Target, putative pterin-4-alpha-carbinolamine dehydratase from Pseudomonadota: MHPDGLDALLQTDWALDADGRAITRSFTFSDFNAAFGFMTRAALVAEKLNHHPEWTNVYKRVDVRLTTHDAGGLSDMDVKLARKMNDFAGQ

Starting nanobody, numbered sequentially along the chain: EVQLVESGGGLVQPGGSLRLSCAASGFILSYYYMSWVRQAPGKGLEWIGRITTRGSTKYNPSLKSLVTISRDNSKNTLYLQMNSLRAEDTATYYCARTSPLYPDYIGAMGIWGQGTTVTVSS

Predicted complex (target, then binder):
């Protein structure tokens, strides 16, 4: 599926993963407090959407992978969550 | 079907230059991180570099002065420019779709081309 808004995200630092079934972005923050704050805000939105990321955090860096398993690829929820993550990272 | 096809390989003299192409079909090249990888005869795979969706490049430090990766989105084609070629640059050169999170990890690369062979010889 090619959800609405995907092309706009691909004009930001989001990119398709090698399998074409996920979008990924690596975020780097000024310190751990900023990285954890980002993850906390993103987690609250993820829970509200009932749509959760695959992600890791090492100090200042948060690596994120968004996919919708039961869609076999991407859905509107991946785009919605990615947009919120972009918003939170702009702080 | 999703496909990558490398071309432009051949025989070149030491000190020469060569530009390889990687034509993508079945997908939009600029939506993916892309890598070039090479394999010299009898050797393992060596990552050369990658280009991001935004056009930013990163190279294997040992090859950085010799190579430039570029992309022409209107032709859906990736390029590898190689300069000052040496006999040790003799290899099969591949392009591949790359994981943005592990861009130099060859094991995480997805779709691969068939490769194009470059021979640097007098």
């Amino acid at each position: 599926m090619h959800p609405d808004g995907l092309d706009a995200l691909l004009q930001t630092d989001w990119a398709l993963d090698a399998d074409g079934r996920a979008i990924t972005r690596s975020f780097t923050f000024s310190d751990f407090n900023a990285a954890f704050g980002f993850m906390t805000r993103a987690a609250l939105v993820a829970e509200k959407l009932n749509h959760h990321p695959e992600w890791t955090n090492v100090y200042k860096r948060v690596d994120v992978r968004l996919t919708t398993h039961d869609a076999g690829g991407l859905s509107d929820m991946d785009v919605k969550l990615a947009r919120k993550m972009n918003d939170f990272a702009g702080q | 079907e999703v496909q990558l096809v490398e071309s432009g390989g051949g025989l070149v003299q030491p000190g020469g230059s060569l530009r390889l192409s990687c034509a993508a079909s079945g997908f939009i090249l600029s939506y993916y991180y892309m890598s070039w990888v090479r394999q010299a005869p009898g050797k393992g795979l060596e990552w050369i570099g990658r280009i991001t969706t935004r056009g930013s490049t990163k190279y294997n430090p040992s090859l950085k002065s010799l190579v430039t990766i570029s992309r022409d989105n209107s032709k859906n084609t990736l390029y590898l420019q190689m300069n000052s070629l040496r006999a040790e640059d003799t290899a099969t050169y591949y392009c591949a779709r790359t994981s943005p999170l592990y861009p130099d990890y060859i094991g995480a690369m997805g779709i691969w081309g068939q490769g194009t062979t470059v021979t640097v010889s007098s």

All structures and effects on binding described here are computed predictions, not laboratory measurements.

## Step 1: R54G

What happens when R54G removes an arginine side chain from the binder's CDR2?

Result: The change is expected to enhance affinity greatly, and it becomes the running best. R54 forms a salt bridge with target D13, whereas G54 hydrogen bonds to D13 through its backbone. Binder Y33 gains packing and a hydrogen bond with D13, and binder Y31 reaches target H2, though some packing on target D17, A18 and G20 is lost. Glycine may let the loop settle closer, which could be worth more than the charge pair.

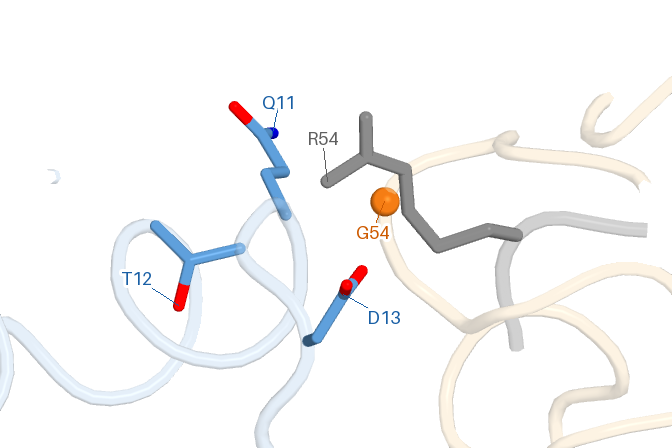
R54G beside target Q11, T12 and D13, with the old side chain gray, the new residue orange and the target's residues blue. Only one of the repeated predictions is pictured each time, with dashes for its possible hydrogen bonds; only those that persist from model to model count as bonds in the text.

## Step 2: P100S

How does P100S, proline to serine in CDR3, compare with the running best?

Result: It is expected to help and is carried forward. Proline rests against target A15 and T24, while serine hydrogen bonds to both the side chain and the backbone of T24, a strand residue. Binder L101 also gains contact with target R25. A small hydroxyl seems to suit polar groups that proline can only lie against.

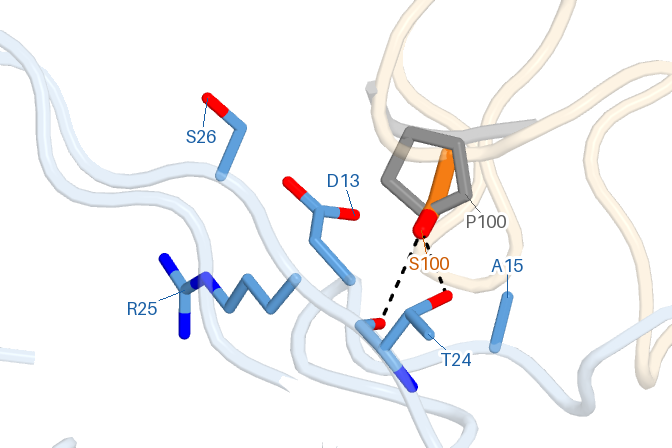
P100S with target A15, T24, R25 and S26.

## Step 3: Y105E

What does Y105E, an acid in place of a CDR3 aromatic, do?

Result: Predicted affinity is about the same, so the running best stands. Neither residue makes steady contact with the target, which probably explains the tolerance. Binder Y32 loses a hydrogen bond to the backbone of target D17 at no apparent cost.

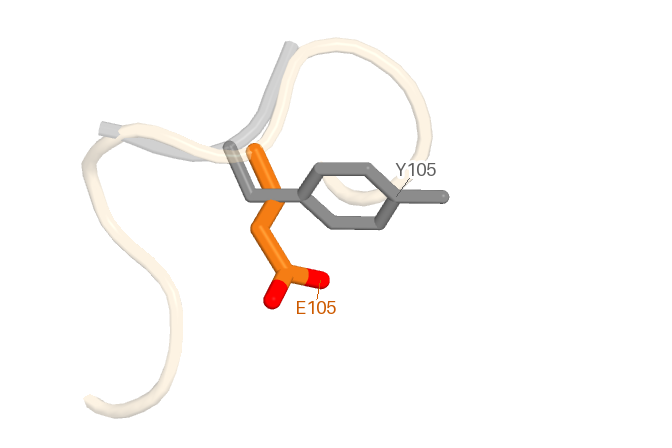
Y105E, with no target residue close enough to be drawn.

## Step 4: T52S

Does T52S, which removes a methyl group in CDR2, matter?

Result: Little effect on affinity is expected, and T52 stays. Serine preserves the hydrogen bond to target D13 but gives up threonine's packing there, and the bond from binder Y32 to target D17 again drops out. The methyl group appears dispensable.

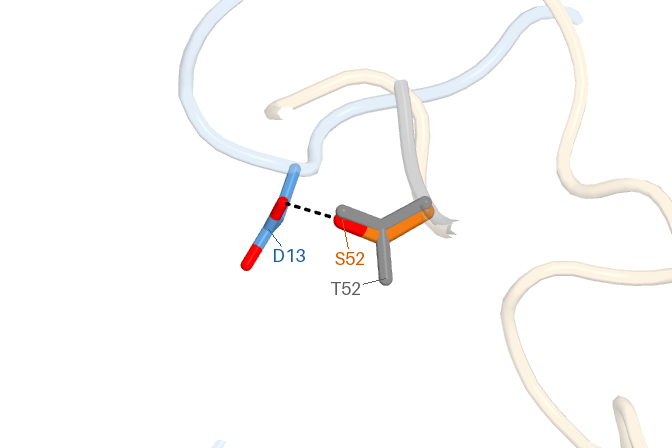
T52S beside target D13.

## Step 5: I28T/Y105E/G110D

What comes of I28T/Y105E/G110D, with one change in CDR1 and two in CDR3?

Result: Together they are expected to enhance affinity, and all three enter the running best. Positions 28 and 105 have no steady target contact before or after, D110 only grazes target A18, and binder Y32 loses its bond to the target D17 backbone. These contacts do not explain the gain. Y105E alone is neutral in step 3, and neither of the other changes is tested separately.

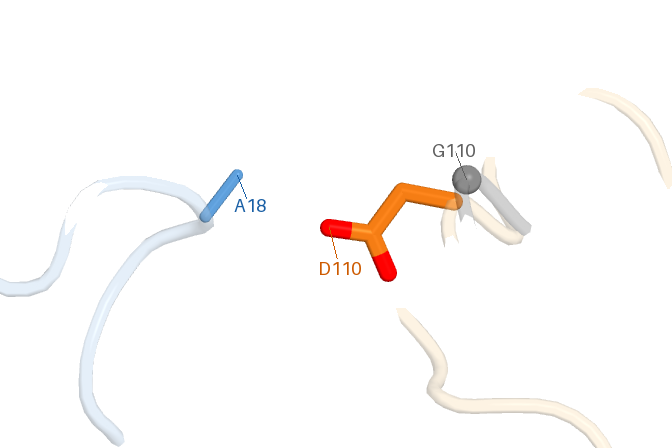
G110D near target A18.

## Step 6: Y32L/T53R/G54N

How does the design respond to Y32L/T53R/G54N, across CDR1 and CDR2?

Result: This set is expected to hurt badly and is dropped. The variant cannot be placed reliably on the target, so its contacts are unknown. In the running best, Y32 lies against target L16, T53 hydrogen bonds to the backbone of target T12 and W14 and packs against W14 and A15, and the G54 backbone bonds to target T12 and D13. Larger CDR2 residues may disrupt this close fit, but no single change can be blamed.

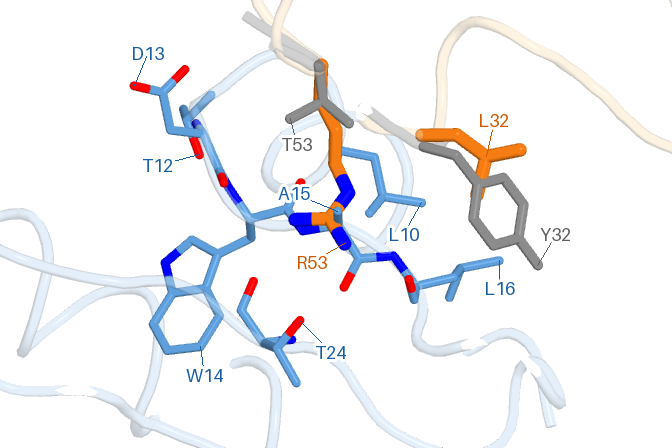
T53R and Y32L, laid onto the earlier design's pose, with target T12, W14, A15 and L16.

## Step 7: G54H

What if G54H puts a histidine into CDR2?

Result: It is expected to reduce affinity, so glycine stays. Histidine lies along target Q11, T12 and D13 and hydrogen bonds to the last two, replacing the bonds made by glycine's backbone. Meanwhile binder T52 loses its hold on D13, and binder T53 stops packing against target W14. The ring seems to make its contacts at its neighbours' expense.

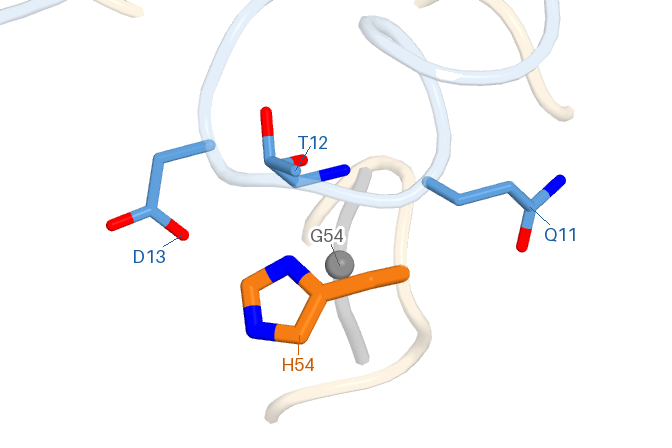
G54H with target Q11, T12 and D13.

## Step 8: Y102R

How does Y102R, which adds a positive charge to CDR3, fare?

Result: Affinity is expected to stay about level, and the change is not kept. Y102 leans on target R61, whereas arginine finds no steady partner. Binder L101 loses its backbone hydrogen bond to R61, while binder Y32 regains its bond to target D17. The tyrosine's packing appears to contribute little.

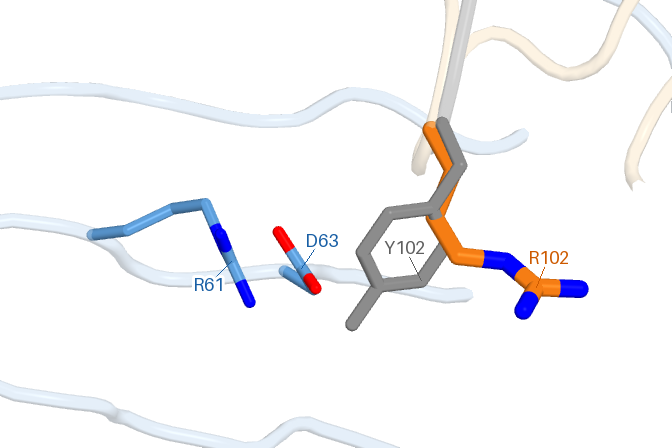
Y102R near target R61 and D63.

## Step 9: L101Q

What follows when L101Q makes a CDR3 leucine polar?

Result: The swap is expected to hurt, and leucine is retained. L101 spreads across target strand residues T24, R25, S26 and D63. Glutamine keeps T24, D63 and the backbone bond to target R61 and adds a hydrogen bond to the backbone of target V64, but loses R25 and S26. The new bond may not repay the cost of taking an amide out of water and giving up leucine's fit.

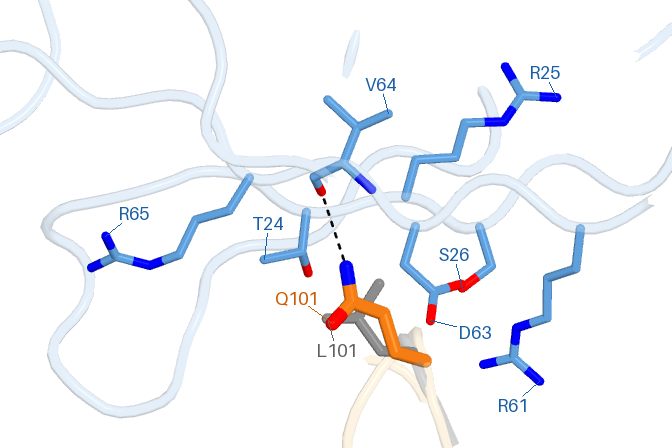
L101Q with target T24, R25, S26, R61, D63 and V64.

## Step 10: G54Y

What is the effect of G54Y, which places a tyrosine in CDR2?

Result: It is expected to reduce affinity sharply and is set aside. Tyrosine covers target Q11, T12 and D13 and hydrogen bonds to D13, but glycine's backbone bonds disappear. Although binder T53 gains contact with target L10, binder T52 loses its bond to D13, Y33 its packing there, and Y31 its bond to target D7. Bulk at position 54 seems to disturb CDR1 as well as CDR2.

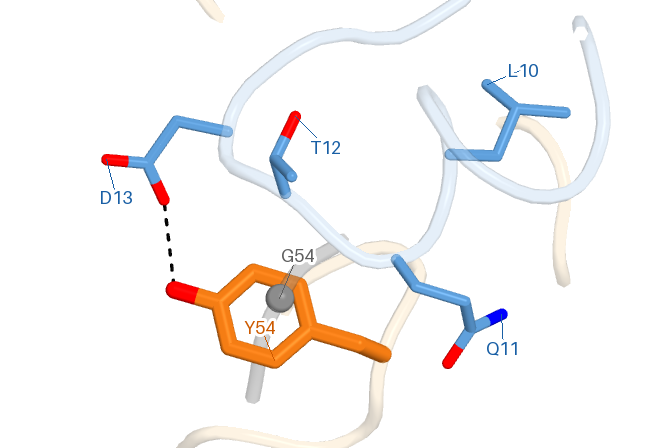
G54Y with target L10, Q11, T12 and D13.

## Step 11: S100T/L101F/Y102F

Where does S100T/L101F/Y102F, at consecutive CDR3 positions, leave the design?

Result: No appreciable shift in affinity is expected, and the running best is unchanged. T100 keeps the hydrogen bond to the side chain of target T24 and trades the one to its backbone for packing on target A15 and T24. F101 holds target T24 and D63 but loses R25, S26 and the bond to R61, while F102 still rests on R61. Binder Y32 regains its bond to target D17. Gains and losses may cancel, or each change may simply be mild.

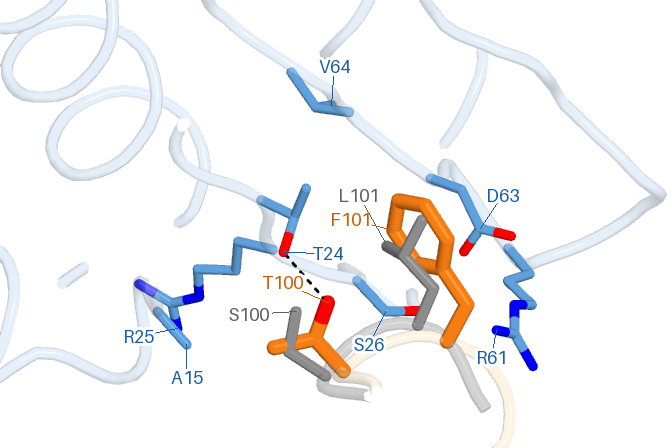
L101F and S100T with target A15, T24, R25, S26 and D63.

## Step 12: L101Y

How does tyrosine compare with leucine in the CDR3 change L101Y?

Result: Tyrosine is expected to reduce affinity and is not adopted. It retains target T24, R25, D63 and the backbone bond to R61, loses S26, and adds packing and a hydrogen bond at target V64. The bond from binder Y32 to target D17 also returns. As with glutamine, reaching the V64 backbone brings no net benefit. Phenylalanine also loses S26 in the neutral set of step 11, so a polar tip may be the greater problem.

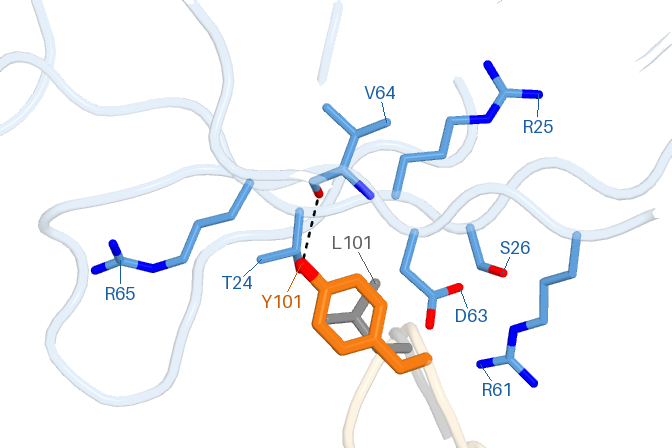
L101Y with target T24, R25, S26, D63 and V64.

## Step 13: Y31V/L101Y/Y102N

What happens when Y31V/L101Y/Y102N alters CDR1 and CDR3 together?

Result: The combination is expected to hurt severely, so it is discarded. V31 keeps contact with target L10 and L16, including the backbone pairing with L16, but lacks tyrosine's contact with target H2 and hydrogen bond to D7. Y101 leaves target R25, S26 and R61 for V64, R65 and a bond to T56, and N102 only brushes the target. Binder Y32 regains its bond to target D17. The drop exceeds that of L101Y alone, suggesting a further cost from one or both of the other changes.

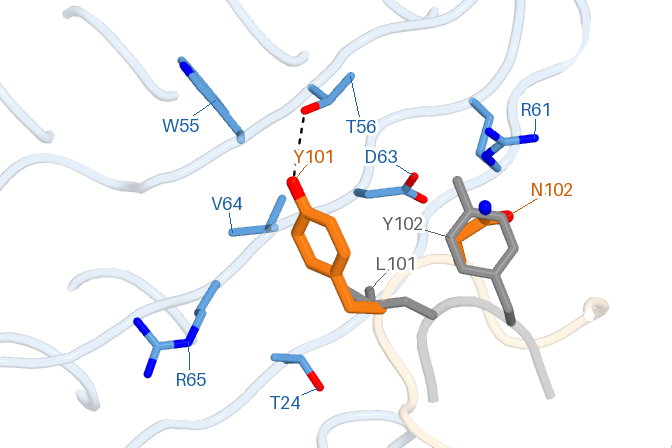
L101Y and Y102N with target T24, T56, R61, D63, V64 and R65.

## Step 14: Y32L/Y33M/G54N

What does Y32L/Y33M/G54N, replacing two CDR1 tyrosines and a CDR2 glycine, do?

Result: It is expected to reduce affinity greatly, and the running best stands. No dependable bound arrangement emerges. The original residues engage one target loop, with Y32 on L16, Y33 on D13 and A15, and G54 on T12 and D13. Step 6 shares Y32L and G54N and ends the same way, which casts suspicion on those changes without separating them.

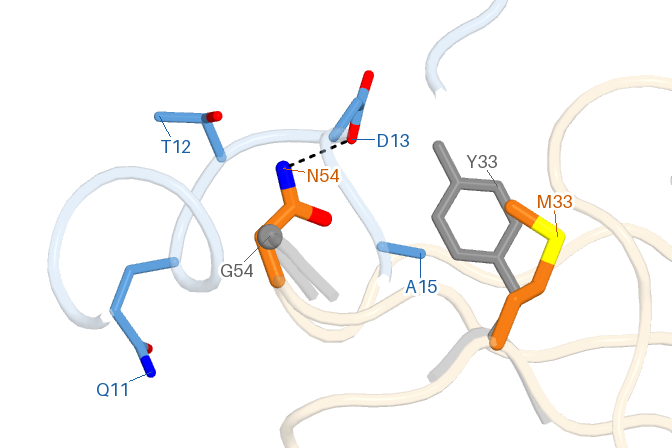
G54N and Y33M with target Q11, T12, D13 and A15.

## Step 15: Y32T

Does Y32T, a smaller hydroxyl-bearing residue in CDR1, make a difference?

Result: The change is expected to hurt, and tyrosine stays. Y32 packs against target L16, while threonine only skims A15 and L16. With no other contacts changing, the likely cause is that the short side chain cannot cover the hydrophobic surface the ring reaches.

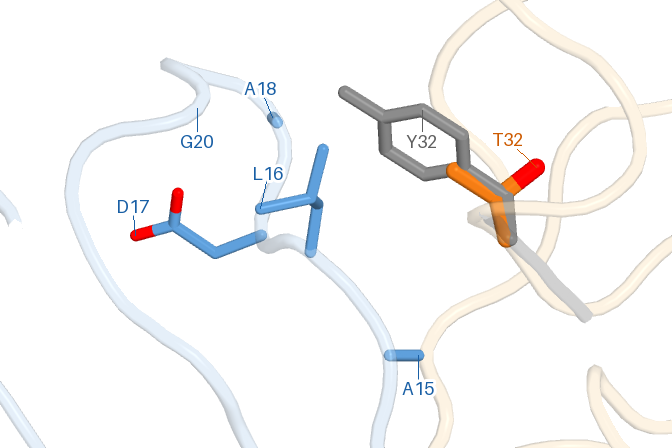
Y32T with target A15, L16, D17, A18 and G20.

## Step 16: S30R/Y32V/Y102T

How does S30R/Y32V/Y102T, spanning CDR1 and CDR3, turn out?

Result: These changes are expected to reduce affinity, and none is kept. S30 scarcely meets target L10, whereas R30 forms a salt bridge with target D7. However, V32 and T102 make only glancing contact where the tyrosines pack against target L16 and R61. The salt bridge apparently fails to offset this, and steps 8 and 15 point to position 32 as the likelier source of the loss.

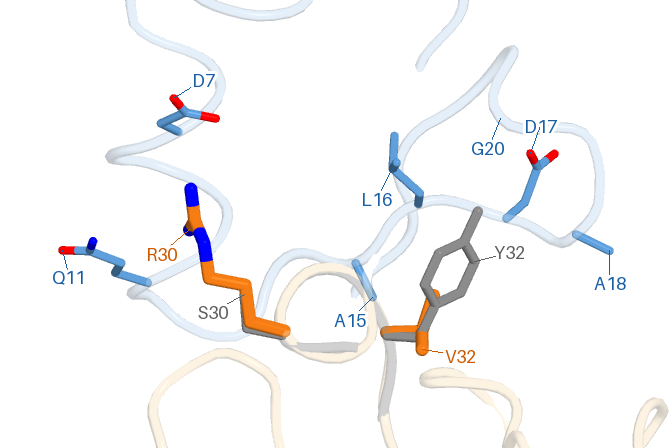
Y32V and S30R with target D7, Q11, A15 and L16.

## Step 17: G54E

What if G54E brings a negative charge into CDR2?

Result: Glutamate is expected to hurt, so the running best keeps glycine. E54 preserves the backbone pairing with target T12 and packs against Q11 and T12. It loses the bond to target D13, however, and sets its carboxylate near that acidic residue, while binder T52 loses its packing there. Charge repulsion probably contributes, though uncharged side chains also fare poorly here.

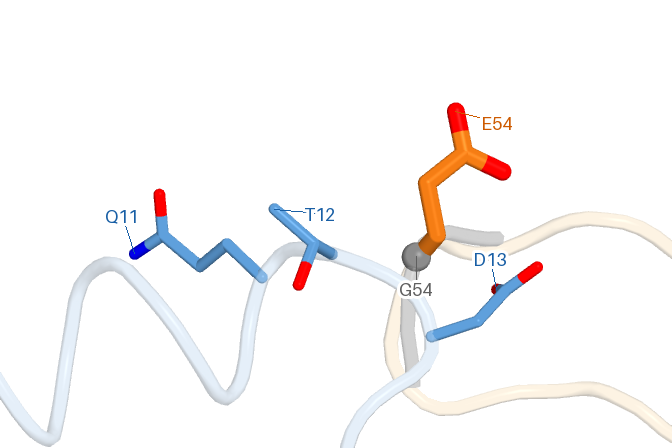
G54E beside target Q11, T12 and D13.

## Step 18: G54L

How does G54L, a hydrophobic option at the same position, compare?

Result: Leucine is expected to reduce affinity substantially and is rejected. It touches target Q11, T12 and D13 but makes none of glycine's hydrogen bonds. Binder Y33 lets go of D13 and binder Y31 of target H2, although binder R97 gains a salt bridge with target D19. Basic, acidic, aromatic and aliphatic residues all trail glycine, which suggests that this site needs close backbone approach or glycine's flexibility.

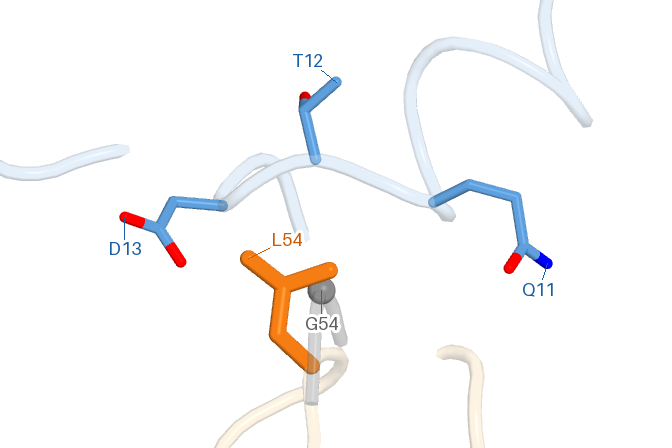
G54L beside target Q11, T12 and D13.

## Step 19: Y31H/Y32S/S100V

What is the effect of Y31H/Y32S/S100V in CDR1 and CDR3?

Result: The set is expected to hurt greatly and is not carried forward. H31 keeps target L10 and L16 but loses H2 and the bond to D7, and S32 hardly reaches target A15. V100 packs against target T24 and R25 but has no hydroxyl to make serine's bonds. Binder R97 also loses its bond to target A18, and binder L101 its contact with target R25 and S26. The cost may be spread over several of the changes.

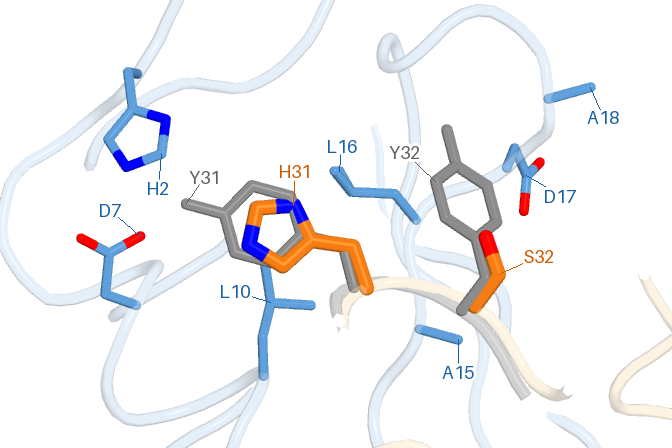
Y31H and Y32S with target H2, D7, L10, A15 and L16.

## What this target wants

The overall best design carries I28T/R54G/P100S/Y105E/G110D, which together are expected to enhance affinity greatly over the start.

Final sequence: EVQLVESGGGLVQPGGSLRLSCAASGFTLSYYYMSWVRQAPGKGLEWIGRITTGGSTKYNPSLKSLVTISRDNSKNTLYLQMNSLRAEDTATYYCARTSSLYPDEIGAMDIWGQGTTVTVSS

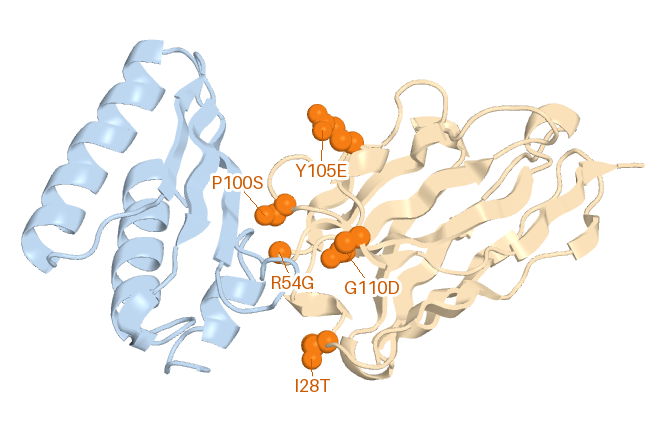
The whole final complex, with the target pale blue, the binder pale orange and the side chains that differ from the start as orange spheres.

The predictions favor a binder that sits closely against the target loop from T12 to A18. The clearest preference is for glycine at binder position 54, whose backbone bonds to target T12 and D13. Around it, a small hydroxyl residue at 52 bonds to D13, binder T53 bonds to the loop's backbone, and binder Y33 covers D13 and A15. Binder R97 holds the backbone of target A18.

In CDR1, the predictions favor tyrosine at 32 for packing against target L16. They also favor tyrosine at 31, which spans target H2, D7, L10 and L16, though that evidence comes only from combined changes. In CDR3, they favor a small hydroxyl residue at 100 to bond with target T24, and leucine at 101 across the target's strands. Positions 102 and 105 appear more tolerant, and T28 and D110 are supported only as part of a set.

The changes to avoid, on these predictions, are adding a side chain at 54, shrinking Y31 or Y32, and placing a polar tip at 101. A new hydrogen bond or salt bridge is not enough to expect higher affinity when the surrounding fit suffers.